# Substitutions in a minibinder against an OmpR/PhoB-type domain-containing protein

The target was an OmpR/PhoB-type domain-containing protein from Alphaproteobacteria.

Target sequence, possibly a single domain: MRIAIIGGTTLLKCALEQVPSLKSFNIEFFEESGIISGHPDLCIFNEVIPQTVKDNQIVISAKFKADLSKPFKLISLVELIIDKLNQKIYAINKVKFFPSKRTLELEGNIIILTEKEAKLILYLVNNYPRGIPKSELLKEIWEYSTGTETSTVEVHLSRLKQKLIESSFPDFLTYKNKFLYIEI

Starting binder: SRFTPAQRERLRELYLSLLGQFAPVLGIDDIDELLDIVRKAESIEDLAERAERAKSKMVRAIAEEIVEQLRQ

The predicted pose of the binder on its target:
Amino acid sequence: MRIAIIGGTTLLKCALEQVPSLKSFNIEFFEESGIISGHPDLCIFNEVIPQTVKDNQIVISAKFKADLSKPFKLISLVELIIDKLNQKIYAINKVKFFPSKRTLELEGNIIILTEKEAKLILYLVNNYPRGIPKSELLKEIWEYSTGTETSTVEVHLSRLKQKLIESSFPDFLTYKNKFLYIEI
Amino acid sequence: SRFTPAQRERLRELYLSLLGQFAPVLGIDDIDELLDIVRKAESIEDLAERAERAKSKMVRAIAEEIVEQLRQ
Repeated sequence: MRIAIIGGTTLLKCALEQVPSLKSFNIEFFEESGIISGHPDLCIFNEVIPQTVKDNQIVISAKFKADLSKPFKLISLVELIIDKLNQKIYAINKVKFFPSKRTLELEGNIIILTEKEAKLILYLVNNYPRGIPKSELLKEIWEYSTGTETSTVEVHLSRLKQKLIESSFPDFLTYKNKFLYIEI
Repeated sequence: SRFTPAQRERLRELYLSLLGQFAPVLGIDDIDELLDIVRKAESIEDLAERAERAKSKMVRAIAEEIVEQLRQ
């Protein structure tokens, strides 16, 4: 899980680094005008008005309307971060994907995902509509060295598709010409 | 230059506010160190120098924040 903080201070950085419940998260700090690389799971804007409305963000300010008004207790920010990350839900057509729980849900039916299956689906949704080449999946999901040849992607994909079929979920994954696509 | 009475009051307000905000990540030694720095500082520049010498990373960060806000 990646958290991007825009307009963060040294104090905020130092304090958040001391919080045990946040230690498993990748927290990155950006200047107000900085370019946020990739697709963070949560954006936090400290005294910065977001340029666009995002589904998963926290706005902190003493001066304008915000999700969290200064002064605030650190625990209030930590609780809000955890709540936002636990509430992060992805829509894959009619399927709900819960990365924090590693589950897919459709009309009361629940599929429990392995760590790798959840990482795979999360990577695909964050890069939609781009198809992801096999070599990129091997590197990013399984941390293989560049140029490694293996059937790992195909084996894990076959098992995941079988889980979808067995639970009557739509097959939202297409593997074509060694590119993996997600249908949202 | 030495703190004015208004700056002393502002320093006290910032200290109490930041202490309340960040209490969950402050140990008793951090609180003692921060209080010592705040009580002994006689100017904004003296406070900045004491902050740089702080043993705790959290104490240094809080004291530096106080300095920044006093300079506004």

All structures and changes in binding described here were computed, not measured.

## The loop and helices 2 and 4

Step 1 combined p.Val25Thr in the binder's loop with p.Lys57Ser in helix 4, and predicted affinity decreased. Val25 had rested against target Ala15, Gln18 and Leu74, whereas the similarly sized but polar threonine kept only Ala15. Lys57 had packed against target Cys14, which the shorter serine merely grazed. The starting binder remained the template.

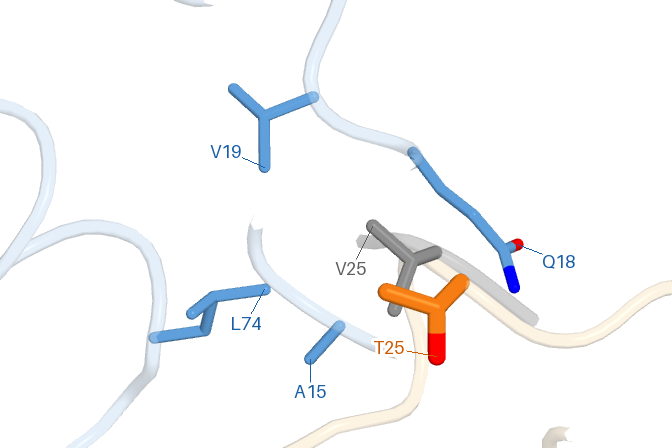
Binder p.Val25Thr, with the old side chain in gray, the new in orange, and target Ala15, Gln18, Val19 and Leu74 in blue. Each close-up shows one of several predicted models, with close polar atoms joined by dashes; only those that persist from model to model count as bonds in the text.

Step 2 introduced p.Ile28Glu in helix 2 and p.Ile62Met in helix 4. Predicted affinity increased, and both entered the template. Position 28 made no lasting target contact either way, and methionine brushed target Leu11 as isoleucine had, so the contacts did not explain the gain.

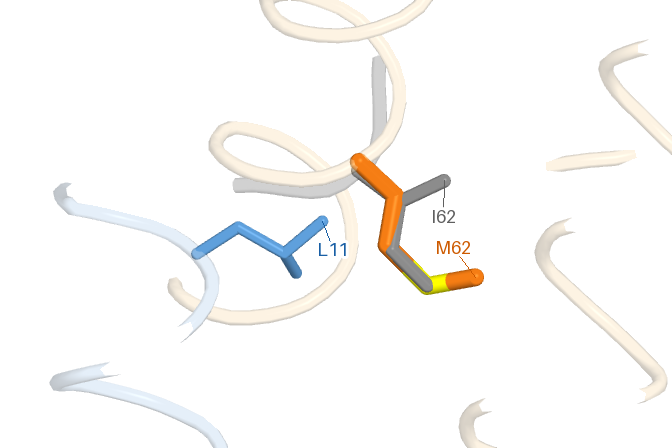
Binder p.Ile62Met beside target Leu11.

## Helices 1 and 4 around target Leu11

In step 3, p.Gln21Tyr in helix 1 and p.Ala61Ile in helix 4 sharply decreased predicted affinity. Gln21 had lain against target Pro71 and Phe72, its backbone hydrogen-bonded to that of Leu74, while Ala61 had fitted against target Thr10, Leu11 and Cys14. The variant could not be placed reliably, perhaps because one or both larger side chains crowded the interface.

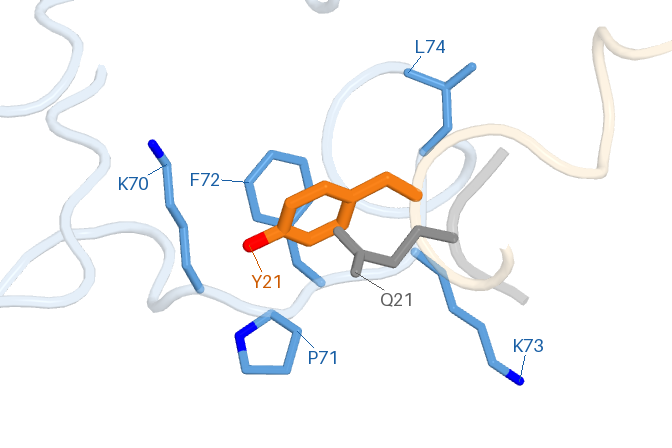
Binder p.Gln21Tyr with target Lys70, Pro71, Phe72, Lys73 and Leu74.

Step 4 put p.Lys57Phe and p.Met62Phe into helix 4, and predicted affinity decreased. Phe62 engaged target Leu11 more fully than methionine had, but Phe57 lost lysine's faint contact with target Cys14. Extra hydrophobic packing at one position did not improve the pair.

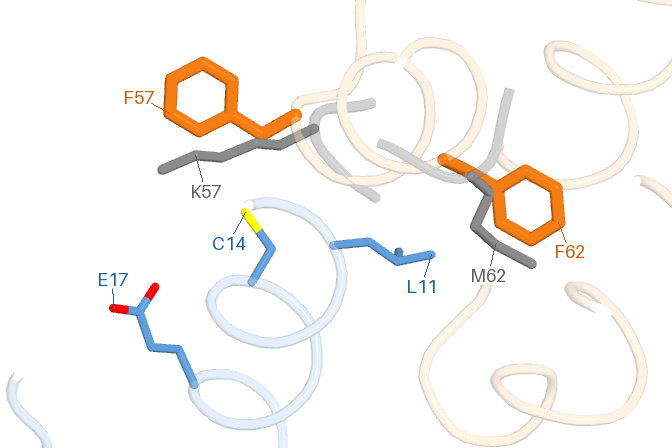
Binder p.Lys57Phe and p.Met62Phe near target Leu11, Cys14 and Glu17.

With p.Gln21Leu and p.Phe22Ser in helix 1, step 5 brought a large decrease in predicted affinity. Phe22 had covered a hydrophobic patch of target Leu11, Ala15 and Leu74, and no dependable binding mode remained. A small, polar serine probably could not replace the ring, although losing Gln21 may also have mattered.

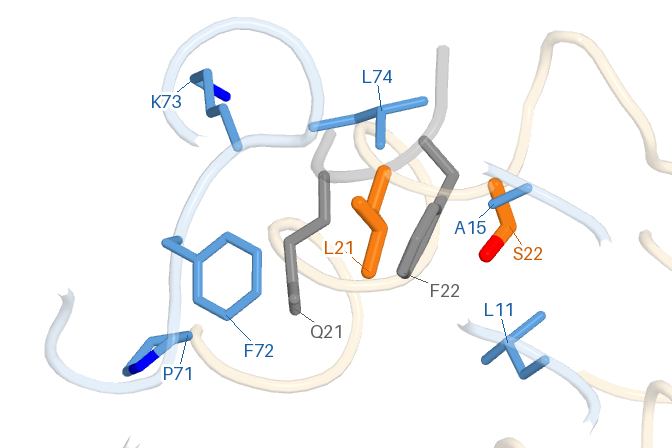
Binder p.Gln21Leu and p.Phe22Ser with target Leu11, Ala15 and Pro71 through Leu74.

Step 6 paired p.Leu18Gly in helix 1 with p.Met58Val in helix 4, and predicted affinity decreased steeply. Leu18 had only skimmed target Leu11, but Met58 had stretched across target Cys14, Ala15 and Gln18. The binder's placement became uncertain. Valine may have lacked the reach, or glycine may have loosened its helix.

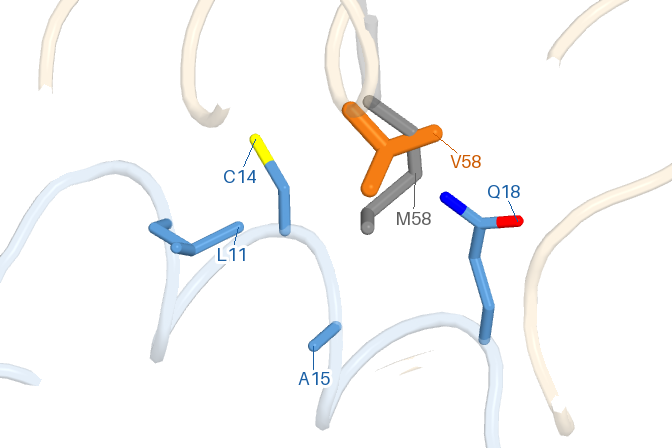
Binder p.Met58Val facing target Leu11, Cys14, Ala15 and Gln18.

## The loop near target Leu74, with helix 4

Step 7 tried p.Val25Ser in the loop and p.Lys57Arg in helix 4. Predicted affinity decreased greatly. Arg57 formed a salt bridge with target Glu17, but Ser25 lost target Ala15 and only grazed Gln18 and Leu74. Together with the earlier threonine, this suggested that position 25 needed nonpolar bulk.

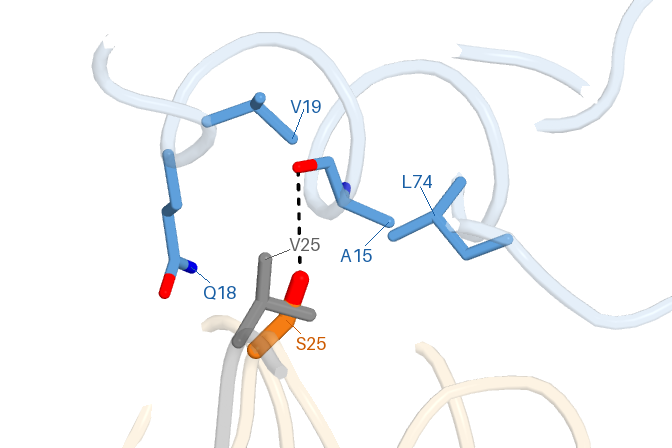
Binder p.Val25Ser among target Ala15, Gln18, Val19 and Leu74.

Step 8, p.Pro24Ser in the loop with p.Val59Ala in helix 4, increased predicted affinity and became the template. Ser24 lightly touched target Leu74 and Ile75, where proline had made no stable contact. Position 59 stayed off the target, and binder Ala61 lost its packing against target Thr10. These contacts explained little, though a freer loop or alanine's preference for helices might have helped.

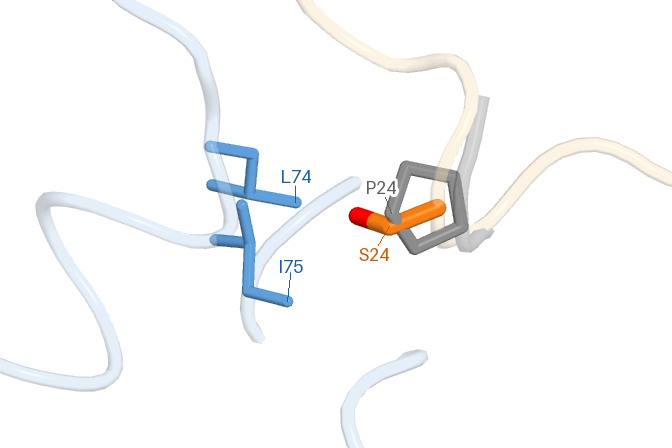
Binder p.Pro24Ser beside target Leu74 and Ile75.

## The binding face of helices 1 and 4

Step 9 made p.Gln21Trp in helix 1 and p.Glu65Leu in helix 4, and the decrease in predicted affinity was large. In the template, Gln21 had met target Pro71 and Phe72, and Glu65 had leaned on target Leu11. The variant had no convincing placement, possibly because tryptophan was too bulky for its site.

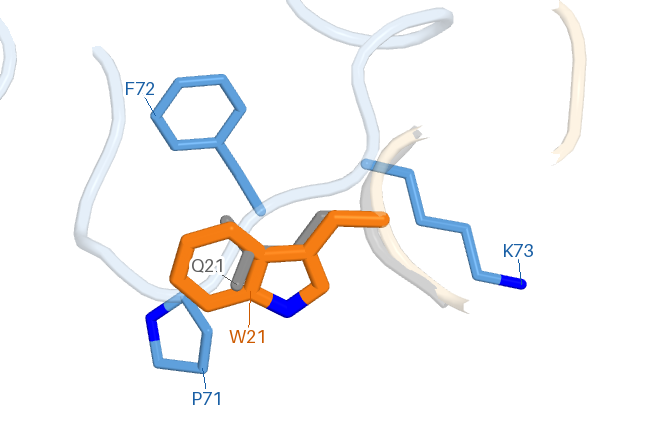
Binder p.Gln21Trp with target Pro71, Phe72 and Lys73.

In step 10, p.Phe22His and p.Glu65Tyr strongly decreased predicted affinity. Both original residues had packed against target Leu11, and the new complex could not be modelled with confidence. Histidine is aromatic but more polar than phenylalanine, and probably suited the hydrophobic patch poorly; the tyrosine's share was unknown.

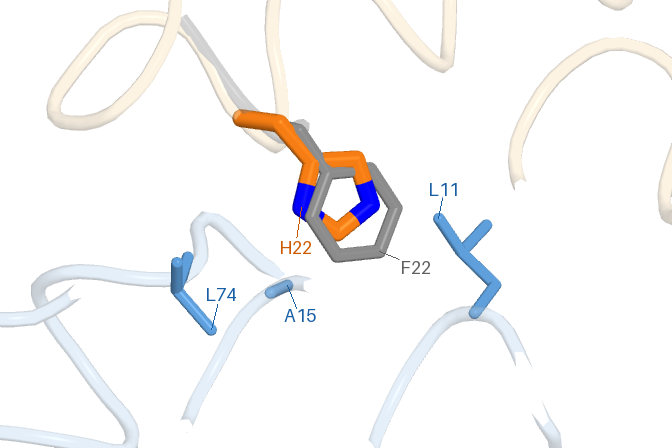
Binder p.Phe22His facing target Leu11, Ala15 and Leu74.

Step 11 placed p.Leu18Trp and p.Gln21Met in helix 1, and predicted affinity decreased. Trp18 turned a marginal contact with target Leu11 into packing. Met21 kept target Phe72 and the backbone hydrogen bond to Leu74, which does not involve the side chain, but lost Pro71. That loss may have contributed.

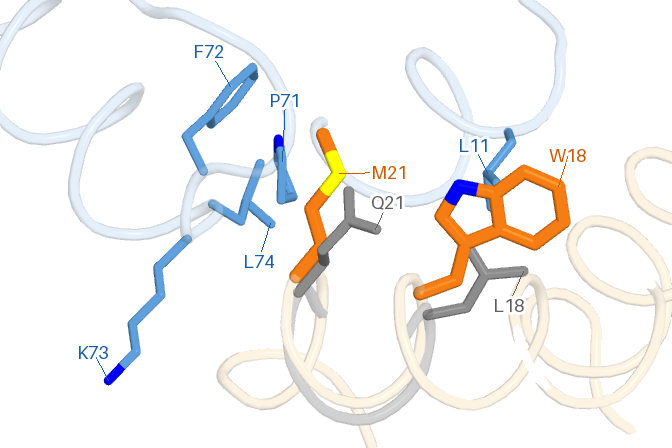
Binder p.Leu18Trp and p.Gln21Met with target Leu11 and Pro71 through Leu74.

After p.Phe22Gln and p.Met62Thr in step 12, predicted affinity decreased sharply. Met62 had by then settled against target Leu11, as Phe22 had from the start, and the variant found no reliable position. Both replacements were smaller and more polar, and likely covered that leucine less well.

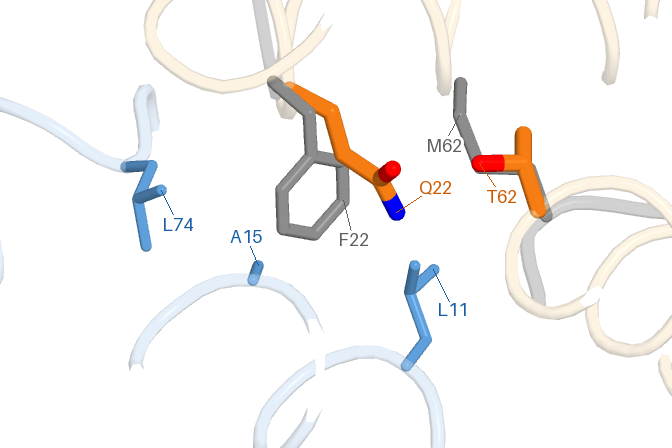
Binder p.Phe22Gln and p.Met62Thr, overlaid on the template's pose, with target Leu11, Ala15 and Leu74.

## Along helix 4, and position 18 of helix 1

Step 13 combined p.Ala61Val and p.Met62Gln, producing a large decrease in predicted affinity. Both positions had rested on target Leu11, and the binding mode became uncertain. Like isoleucine earlier, a branched valine at 61 may have kept the helix from approaching closely, though the polar Gln62 could also have been responsible.

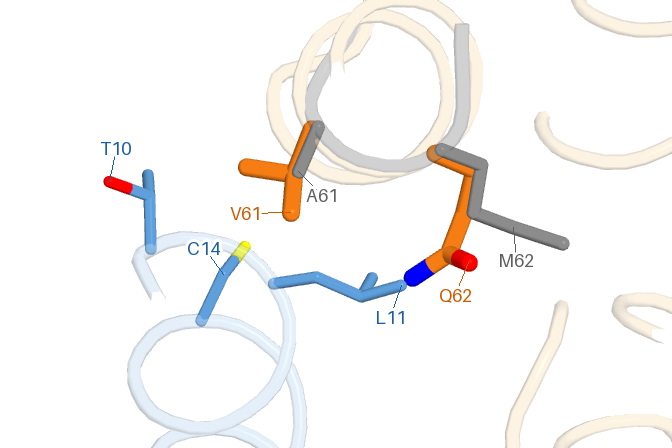
Binder p.Ala61Val and p.Met62Gln, overlaid on the template's pose, with target Thr10, Leu11 and Cys14.

Step 14 joined p.Lys57Phe to p.Ala61Ile, and predicted affinity decreased greatly. Lys57 had brushed target Cys14 and Ala61 had sat against target Leu11, but the binder was now modelled elsewhere. Phe57 met target Leu157, Ser158, Lys161 and Tyr175, and Ile61 shared that tyrosine. The move suggested a poor fit at the original site.

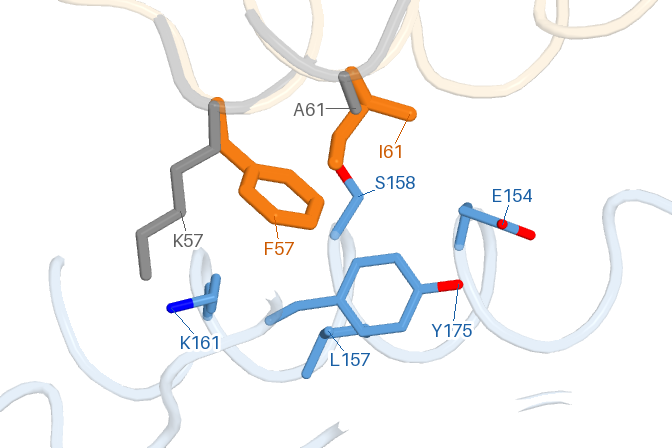
Binder p.Lys57Phe and p.Ala61Ile, with the template overlaid on the new pose, beside target Glu154, Leu157, Ser158, Lys161 and Tyr175.

Step 15 introduced p.Lys57Pro and p.Glu68Ala. Predicted affinity increased, and both joined the template. Pro57 grazed target Cys14 as lysine had, while Ala68 made a new, light contact with target Thr9. Elsewhere, binder Phe22 gained packing against target Leu12, and binder Glu65 gained a hydrogen bond to target Thr9. The binder may have seated more closely, but neither substitution could be credited alone.

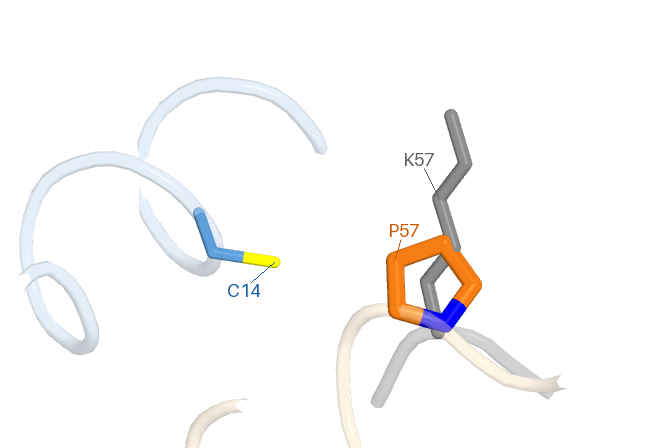
Binder p.Lys57Pro beside target Cys14.

In step 16, p.Leu18Lys in helix 1 and p.Glu64Lys in helix 4 steeply decreased predicted affinity. Lys18 packed against target Leu11, but Lys64 gave up glutamate's faint contacts with target Thr9 and Thr10. Binder Phe22 also lost target Leu12, and binder Ala61 lost target Cys14. A charge beside the hydrophobic patch may have disturbed the fit.

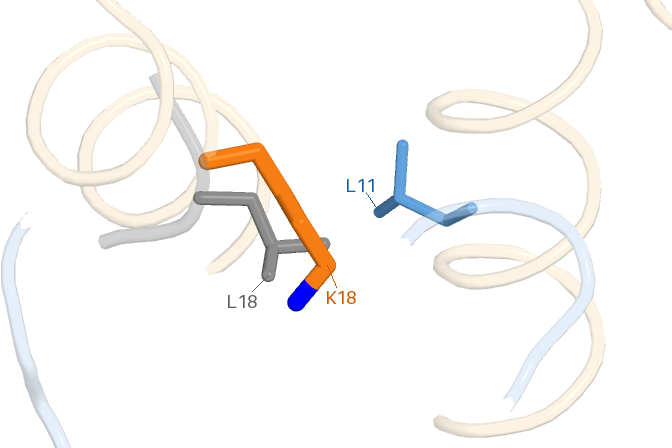
Binder p.Leu18Lys beside target Leu11.

## The whole interface

The best design was the template from step 15, carrying p.Pro24Ser, p.Ile28Glu, p.Lys57Pro, p.Val59Ala, p.Ile62Met and p.Glu68Ala. Its predicted affinity had increased greatly over the start, and its interface was modelled with confidence.

Final binder: SRFTPAQRERLRELYLSLLGQFASVLGEDDIDELLDIVRKAESIEDLAERAERAKSPMARAMAEEIVAQLRQ

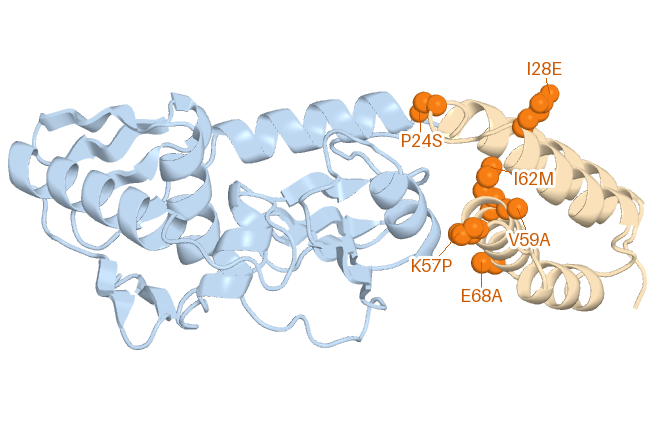
The final complex, with the target in pale blue, the binder in pale orange and side chains that differ from the start as orange spheres.

The predictions favored keeping the central contacts and varying the positions around them. Because substitutions always came in pairs, each positional preference was an inference.

In helix 1 and the loop, they favored glutamine at 21 against target Pro71 and Phe72, with its backbone bonded to Leu74; a nonpolar aromatic ring at 22 over target Leu11, Leu12, Ala15 and Leu74; and a compact hydrophobic valine at 25 against target Ala15, Gln18 and Leu74. In helix 4, they favored a long, flexible methionine at 58 across target Cys14, Ala15 and Gln18; a small alanine at 61 against target Leu11 and Cys14; and glutamate at 65, resting on target Leu11 and hydrogen-bonding to Thr9.

They disfavored polar side chains at binder positions 22 and 25, aromatic or hydrophobic replacements at 21 and 65, branched residues at 58 and 61, and the pair of lysines at 18 and 64.